# Minibinder variants against a Knr4/Smi1-like domain-containing protein

The target was a Knr4/Smi1-like domain-containing protein from Actinomycetes.

Target sequence, possibly a single domain: MTDAAHRTATDDDALLERLRALAWGPEDAHPAARCLPDQPFPPLTNAEADRVERGLGYPLPGLLRRVHTEVGDGGFGPEGGLASLTPRRVPHWPAPDWPCATARHAGRTEWGPPASWLFLTGGGCTMEWYVSLTAVDHPVLLWDADGWEPDRGEDPHDGLRYAAPSLRQWLWTWADGGNVWDDVLARTA

Starting binder sequence: NEVARRFAELAEIFAQSDDPDERRIGKMLEMDARSVAHFPITIKLLEKLIEDVEMVADYVRTYSGNKELLKLLLELLAFVEEEKEELERRLRQ

Predicted complex (target, then binder):
């Protein structure tokens, strides 16, 4: 039980506090916030989070669970905003419903991503961001839904274009005012 | 990449809007521009871009009424459709 362990817990507390300030703060707190719903969706209760985990068949990454129970159930964050874990509507959203990660997970087919990946948000075009539910540091995966051929026996992992080392790092990039694509661009250039 | 450039130009126009729905459209177009700039261009990618431009054009026609912006969107739509047809011709060779 050391200073490093204490600082790791403090770092997540600091991240969540910054996410809360960005998500619930004024529209100009982060450039991407200007394209999000007027405010985040309400946080989940612990009972709701437990129900989400039962429906997925996996525990949520601890940090992701804290985001959805302590900050909000989506509607803020990288790209066009994190998907919710429960159904949400925005009256003026171009699509009928806000993207819901549990609904997408339940609708998976053998032609989609593995069950151990949970949708986080869209990446534009055919690109989608997922978090690994099972890998130790819960990396965040940029996946091309058109990047593999299942009728040729190819693995969904063949669509993987980039993996951020952890959910923590991915969220900090956005929370610090950065763009989650910066490392993608550096690697694919 | 001319497709990426045109998407990025329109994304910037929408990003400057006082209307949050238009700013969300701008974000979508920006993400499209990045994807087409950095990954292989396929028929499916071009089809997705066409769908996105059609959705934006429908929004502008219905709610904005900005005829100059609609014209730019329809010109972009025609351009992406021609890119898709050209790629289809090459793949049929």
């Amino acid at each position: 039980m050391t200073d490093a362990a204490h600082r790791t817990a403090t770092d997540d507390d600091a991240l969540l506090e910054r996410l809360r300030a960005l998500a619930w703060g004024p529209e100009d707190a982060h450039p991407a916030a200007r394209c999000l719903p007027d405010q985040p969706f309400p946080p989940l209760t612990n009972a709701e989070a437990d129900r989400v985990e039962r429906g997925l068949g996996y525990p949520l990454p601890g940090l992701l669970r804290r985001v959805h129970t302590e900050v909000g159930d989506g509607g803020f964050g990288p790209e066009g905003g994190l998907a919710s874990l429960t159904p949400r509507r925005v009256p003026h959203w171009p699509a009928p419903d806000w993207p819901c990660a549990t609904a997408r997970h339940a609708g998976r087919t053998e032609w989609g991503p593995p069950a151990s990946w949970l949708f986080l948000t869209g990446g534009g075009c055919t690109m989608e961001w997922y978090v690994s539910l099972t890998a130790v540091d819960h990396p965040v995966l940029l996946w091309d839904a058109d990047g593999w051929e299942p009728d040729r026996g190819e693995d969904p992992h063949d669509g993987l274009r980039y993996a951020a080392p952890s959910l923590r790092q991915w969220l900090w990039t956005w929370a610090d005012g950065g763009n989650v694509w910066d490392d993608v661009l550096a690697r694919t250039a | 990449n001319e497709v990426a450039r045109r998407f990025a130009e329109l994304a910037e126009i929408f990003a400057q809007s006082d209307d949050p729905d238009e700013r969300r459209i701008g974000k979508m177009l920006e993400m499209d521009a990045r994807s087409v700039a950095h990954f292989p261009i396929t028929i499916k990618l071009l089809e997705k871009l066409i769908e996105d431009v059609e959705m934006v054009a429908d929004y502008v026609r219905t709610y904005s009424g900005n005829k100059e912006l609609l014209k730019l969107l329809l010109e972009l739509l025609a351009f992406v459709e021609e890119e898709k047809e050209e790629l289809e011709r090459r793949l049929r060779q």

All structures were computer models, and the effects on binding were predicted from them rather than measured.

## F39L

The binder mutation F39L left predicted affinity essentially unchanged. From a loop, F39 had rested against target M127, L142, R161, W181 and T188, whereas leucine reached only M127. The lost contacts did not explain the tie, and the starting design remained the running best.

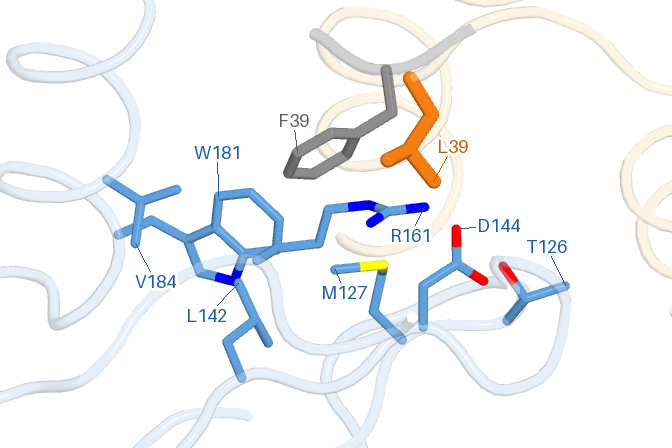
F39L, with the old side chain in gray, the new one in orange and target residues, including M127 and W181, in blue. Throughout, dashed lines are the polar contacts of just the one model drawn; the discussion ignores those that don't recur across predictions.

## S35W

Predicted affinity fell sharply with S35W, in binder helix 2. Serine had hydrogen-bonded to the backbone of target G124, but the mutant could not be placed reliably on the target. Tryptophan may have been too bulky so close to the target's main chain.

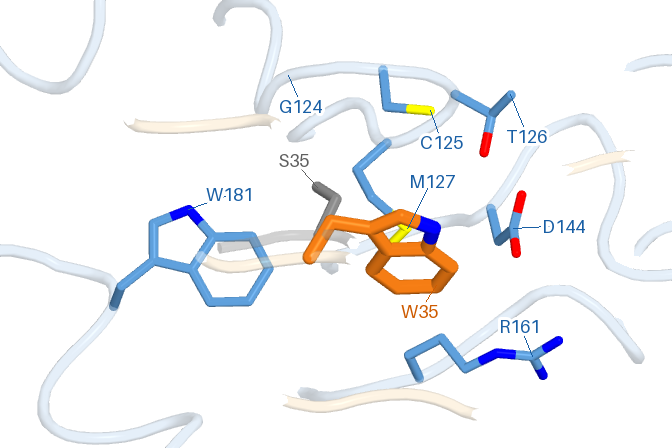
S35W beside target G124, C125, M127 and W181.

## S35D

S35D also ranked far lower than the starting design. No dependable binding arrangement emerged to show what replaced the serine's hydrogen bond to target G124. Aspartate is small, so the likelier problem was a negative charge near backbone carbonyls and nonpolar side chains.

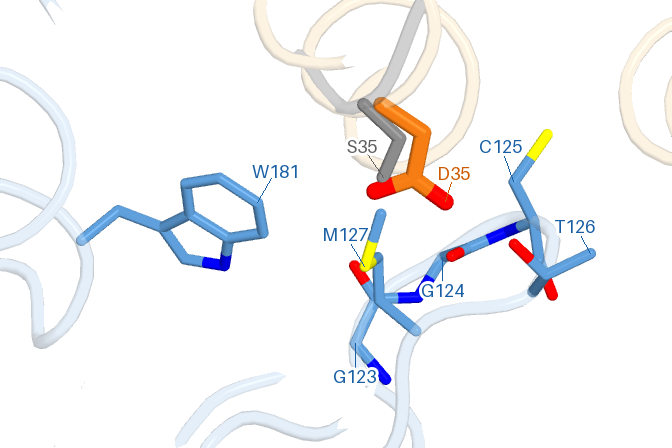
S35D laid onto the earlier design's pose, near target G124, M127 and W181.

## D32I

D32I, in binder helix 2, was predicted to diminish binding greatly. Aspartate had accepted a hydrogen bond from the backbone of target C125, which an isoleucine side chain cannot do. That loss may have mattered in this background, although the mutant's placement was too uncertain to tell.

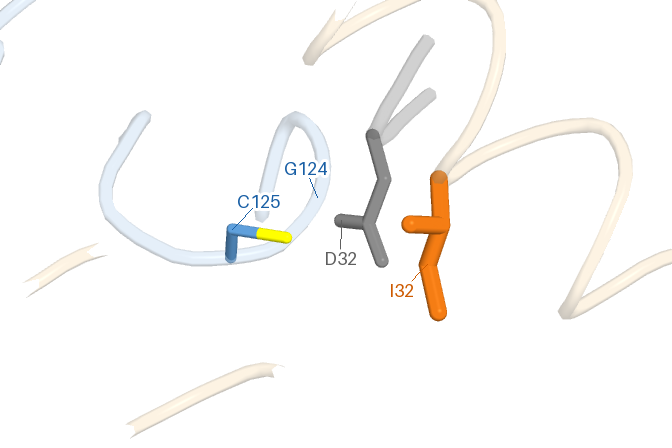
D32I next to target G124 and C125.

## K27E

With K27E, the modelled interface deteriorated severely. The helix 2 lysine had lain against target C35 and E79, and the mutant yielded no trustworthy complex. Reversing the charge plausibly introduced repulsion from target E79. The starting design was still the running best.

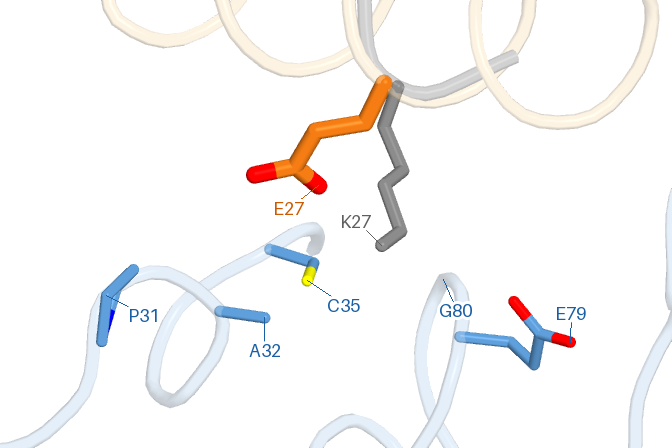
K27E with target C35, E79 and G80.

## L45K

L45K, in binder helix 3, produced a large increase in predicted affinity. Leucine had touched only target C125. Lysine kept that contact, packed against and hydrogen-bonded to target T126, and formed salt bridges with target D144 and D146. Elsewhere, binder M55 came to rest on target P94.

Lysine probably suited the site because its hydrocarbon stem preserved the packing while its charged tip reached an acidic patch. This mutant became the running best.

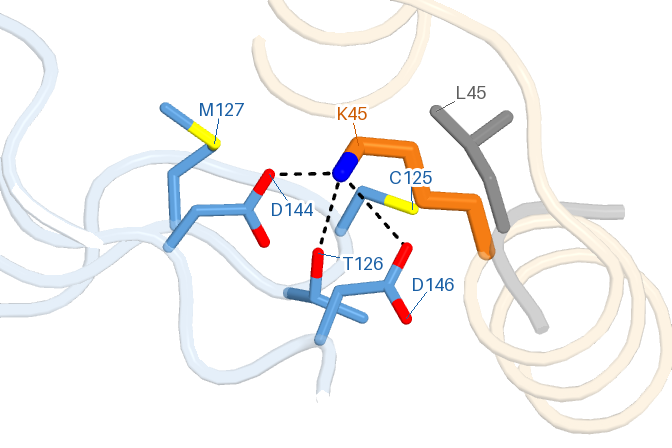
L45K among target C125, T126, D144 and D146.

## S35M

Added to L45K, S35M made no appreciable difference to predicted affinity. Methionine gave up the serine's hydrogen bond to target G124 but packed against target G124, C125 and M127, while binder Y59 gained contact with target P94. The added packing may have just offset the lost bond, and the mutation was not kept.

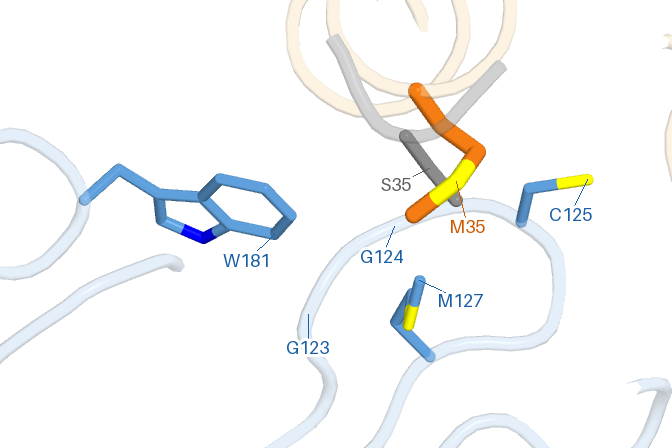
S35M near target G124, C125 and M127.

## D32V

The D32V mutant ranked level with the running best and was set aside. Valine lost the hydrogen bond to the target C125 backbone and only grazed target G124 and C125. Hydrogen bonds from binder D21 to target H92 and from binder R34 to target G123 also disappeared. New packing may have compensated, as binder S35 met target M127 and W181, and binder K48 met target T126.

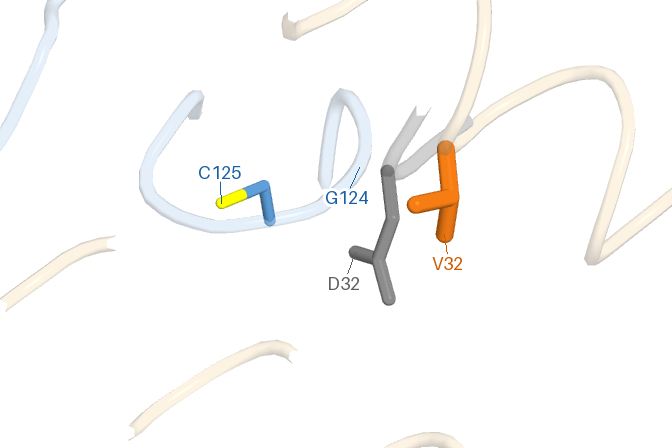
D32V alongside target G124 and C125.

## S35V

Predicted affinity rose with S35V. Valine surrendered the serine's hydrogen bond but stayed against target G124 and added packing with target C125, M127 and W181. Binder K48 also gained contact with target T126.

A compact, branched, nonpolar side chain appeared to fit here better than flexible methionine, bulky tryptophan or charged aspartate, although the last two were tried only without L45K. The running best now carried L45K and S35V.

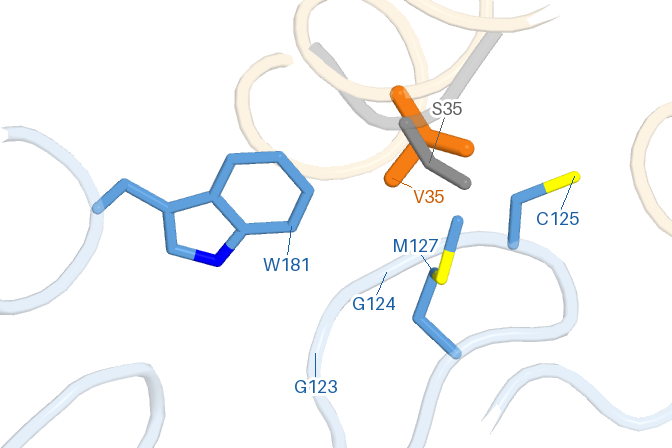
S35V with target G124, C125, M127 and W181.

## M55E

M55E, in binder helix 3, was predicted neither to boost nor to diminish binding. Methionine had leaned on target P94, whereas glutamate made only glancing contact with target P94 and A95. The methionine's packing therefore seemed to contribute little, and the running best stood.

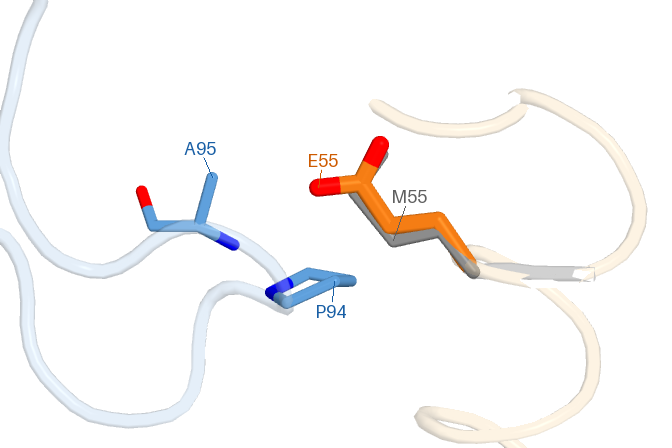
M55E beside target P94 and A95.

## T42R

Predicted affinity held steady with the binder loop mutation T42R, which was not carried forward. Threonine had packed against and hydrogen-bonded to target D146, and arginine held the same partner through packing and hydrogen bonds involving the backbones.

Binder K44 and K45 gained main-chain hydrogen bonds to target D146, and binder F39 reached target V184, but binder K45 lost its hydrogen bond to target T126. These changes may have roughly cancelled.

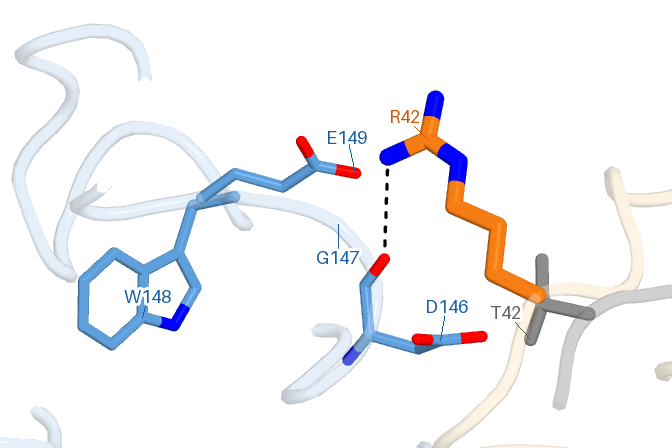
T42R near target D146, G147, W148 and E149.

## V36W

V36W, in binder helix 2, decreased predicted affinity and was dropped. Valine and tryptophan both merely brushed target C125, so the contacts did not explain the decrease. The large ring might have disturbed the binder's own packing.

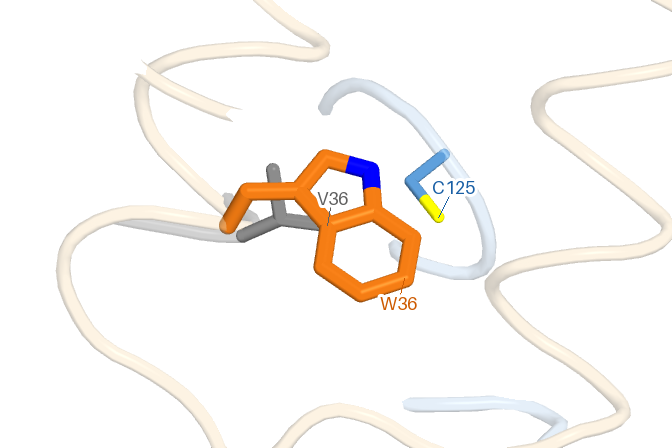
V36W next to target C125.

## D32I with L45K and S35V

On the running best, D32I left predicted affinity about where it was, and it was not retained. The hydrogen bond to the target C125 backbone gave way to marginal contact with target G124 and C125, much as with D32V.

The same mutation had ranked far lower in the starting design. Both tolerated replacements came in binders carrying K45, suggesting that its salt bridges made the aspartate's bond dispensable.

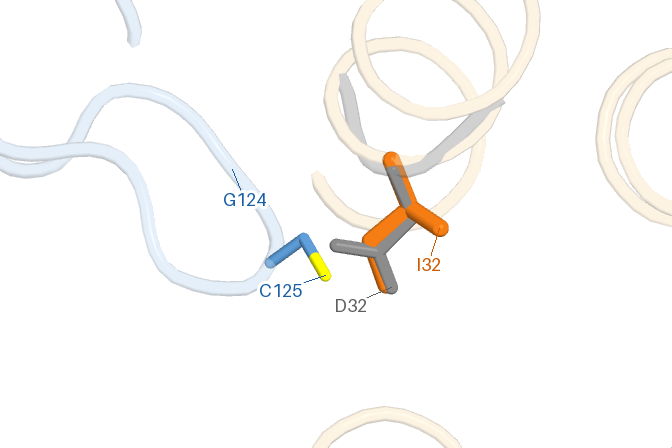
D32I beside target G124 and C125.

## D21Q

D21Q, in binder helix 2, ranked alongside the running best without displacing it. Aspartate had rested on target H92, while glutamine only skimmed target C35. Neither the negative charge nor the histidine contact appeared important.

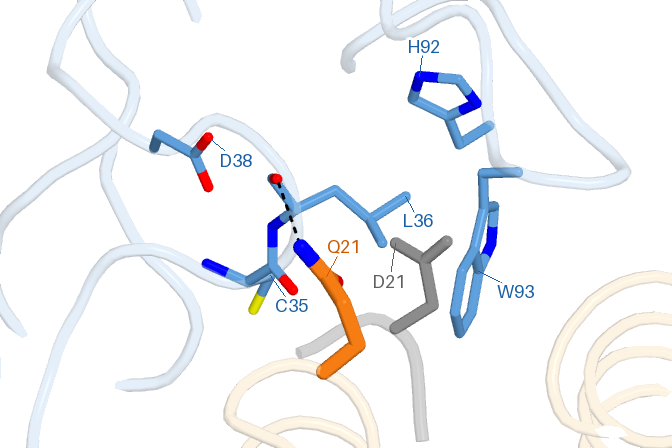
D21Q with target C35, H92 and W93.

## Y59F

The modelled interface neither improved nor deteriorated with Y59F, in binder helix 3. Tyrosine had contacted target P94, and phenylalanine extended that packing to target H92 and W93. The hydroxyl seemed unnecessary, but the broader contact brought no predicted benefit, so tyrosine stayed.

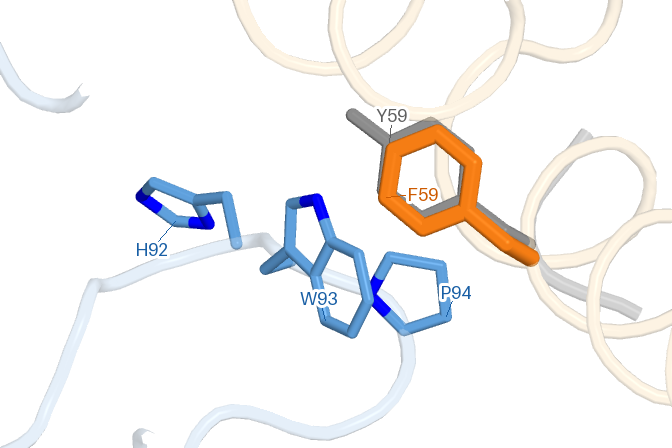
Y59F near target H92, W93 and P94.

## K45V

K45V ranked lower than the running best. Valine retained contact with target C125 but lost the packing and hydrogen bond with target T126 and the salt bridges to target D144 and D146. Both leucine and valine had now ranked below lysine, supporting the inference that its reach and charged tip mattered. Binder K45 was kept.

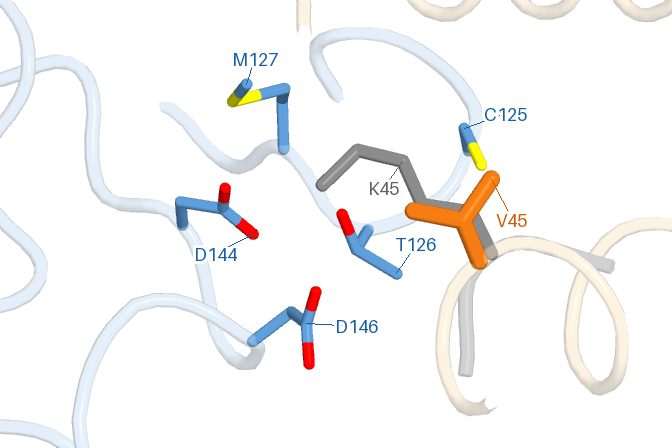
K45V among target C125, T126, D144 and D146.

## R24L

R24L, in binder helix 2, had little effect on predicted affinity and was not adopted. Arginine had lain against target C35, L36 and W93, whereas leucine met target R34, C35 and L36.

Binder D21 exchanged its contact with target H92 for a salt bridge to target R34, and binder R23 no longer sat near that like-charged residue. Binder K27 left target C35 and hydrogen-bonded to the target E79 backbone. This region seemed to accept alternative arrangements of similar value.

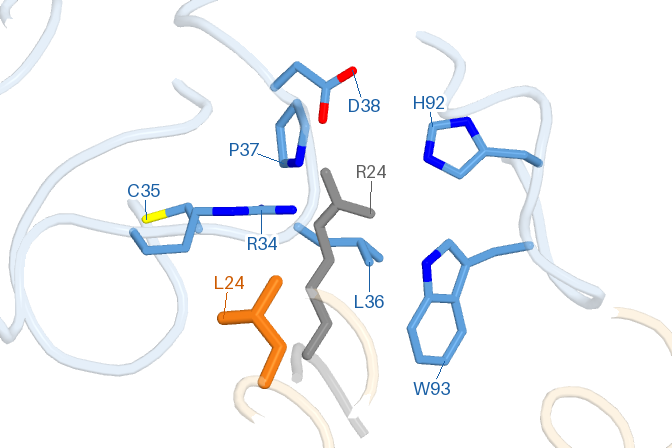
R24L beside target R34, C35, L36 and W93.

## Final design: S35V and L45K

The overall best design carried S35V and L45K. It ranked far higher than the start, and its interface was modelled with confidence.

Final binder sequence: NEVARRFAELAEIFAQSDDPDERRIGKMLEMDARVVAHFPITIKKLEKLIEDVEMVADYVRTYSGNKELLKLLLELLAFVEEEKEELERRLRQ

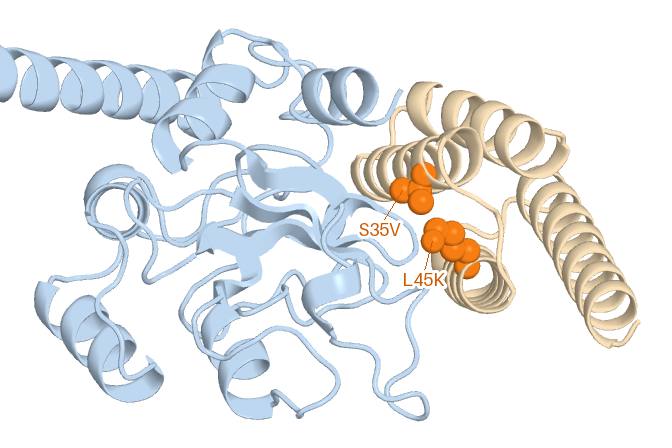
The whole final complex, with the target in pale blue, the binder in pale orange and the S35V and L45K side chains as orange spheres.

## What the predictions favored

Above all, the predictions favored lysine at binder position 45, where a long, positive side chain could lie along target C125 and T126 and pair with target D144 and D146. At binder position 35 they favored compact, nonpolar valine against target G124, C125, M127 and W181.

Around these positions, binder K27, M31 and R34 met target E79, although only K27 was varied. The hydrogen bond from binder D32 to the target C125 backbone appeared worth keeping when binder K45 was absent. Binder positions 21, 24, 39, 42, 55 and 59 each tolerated the replacement tried, and extra contacts alone did not ensure higher predicted affinity.

On the binder, the predictions disfavored leucine or valine at 45 and tryptophan at 36. In the starting background, they strongly disfavored tryptophan or aspartate at 35, isoleucine at 32, and glutamate at 27 beside the acidic target E79.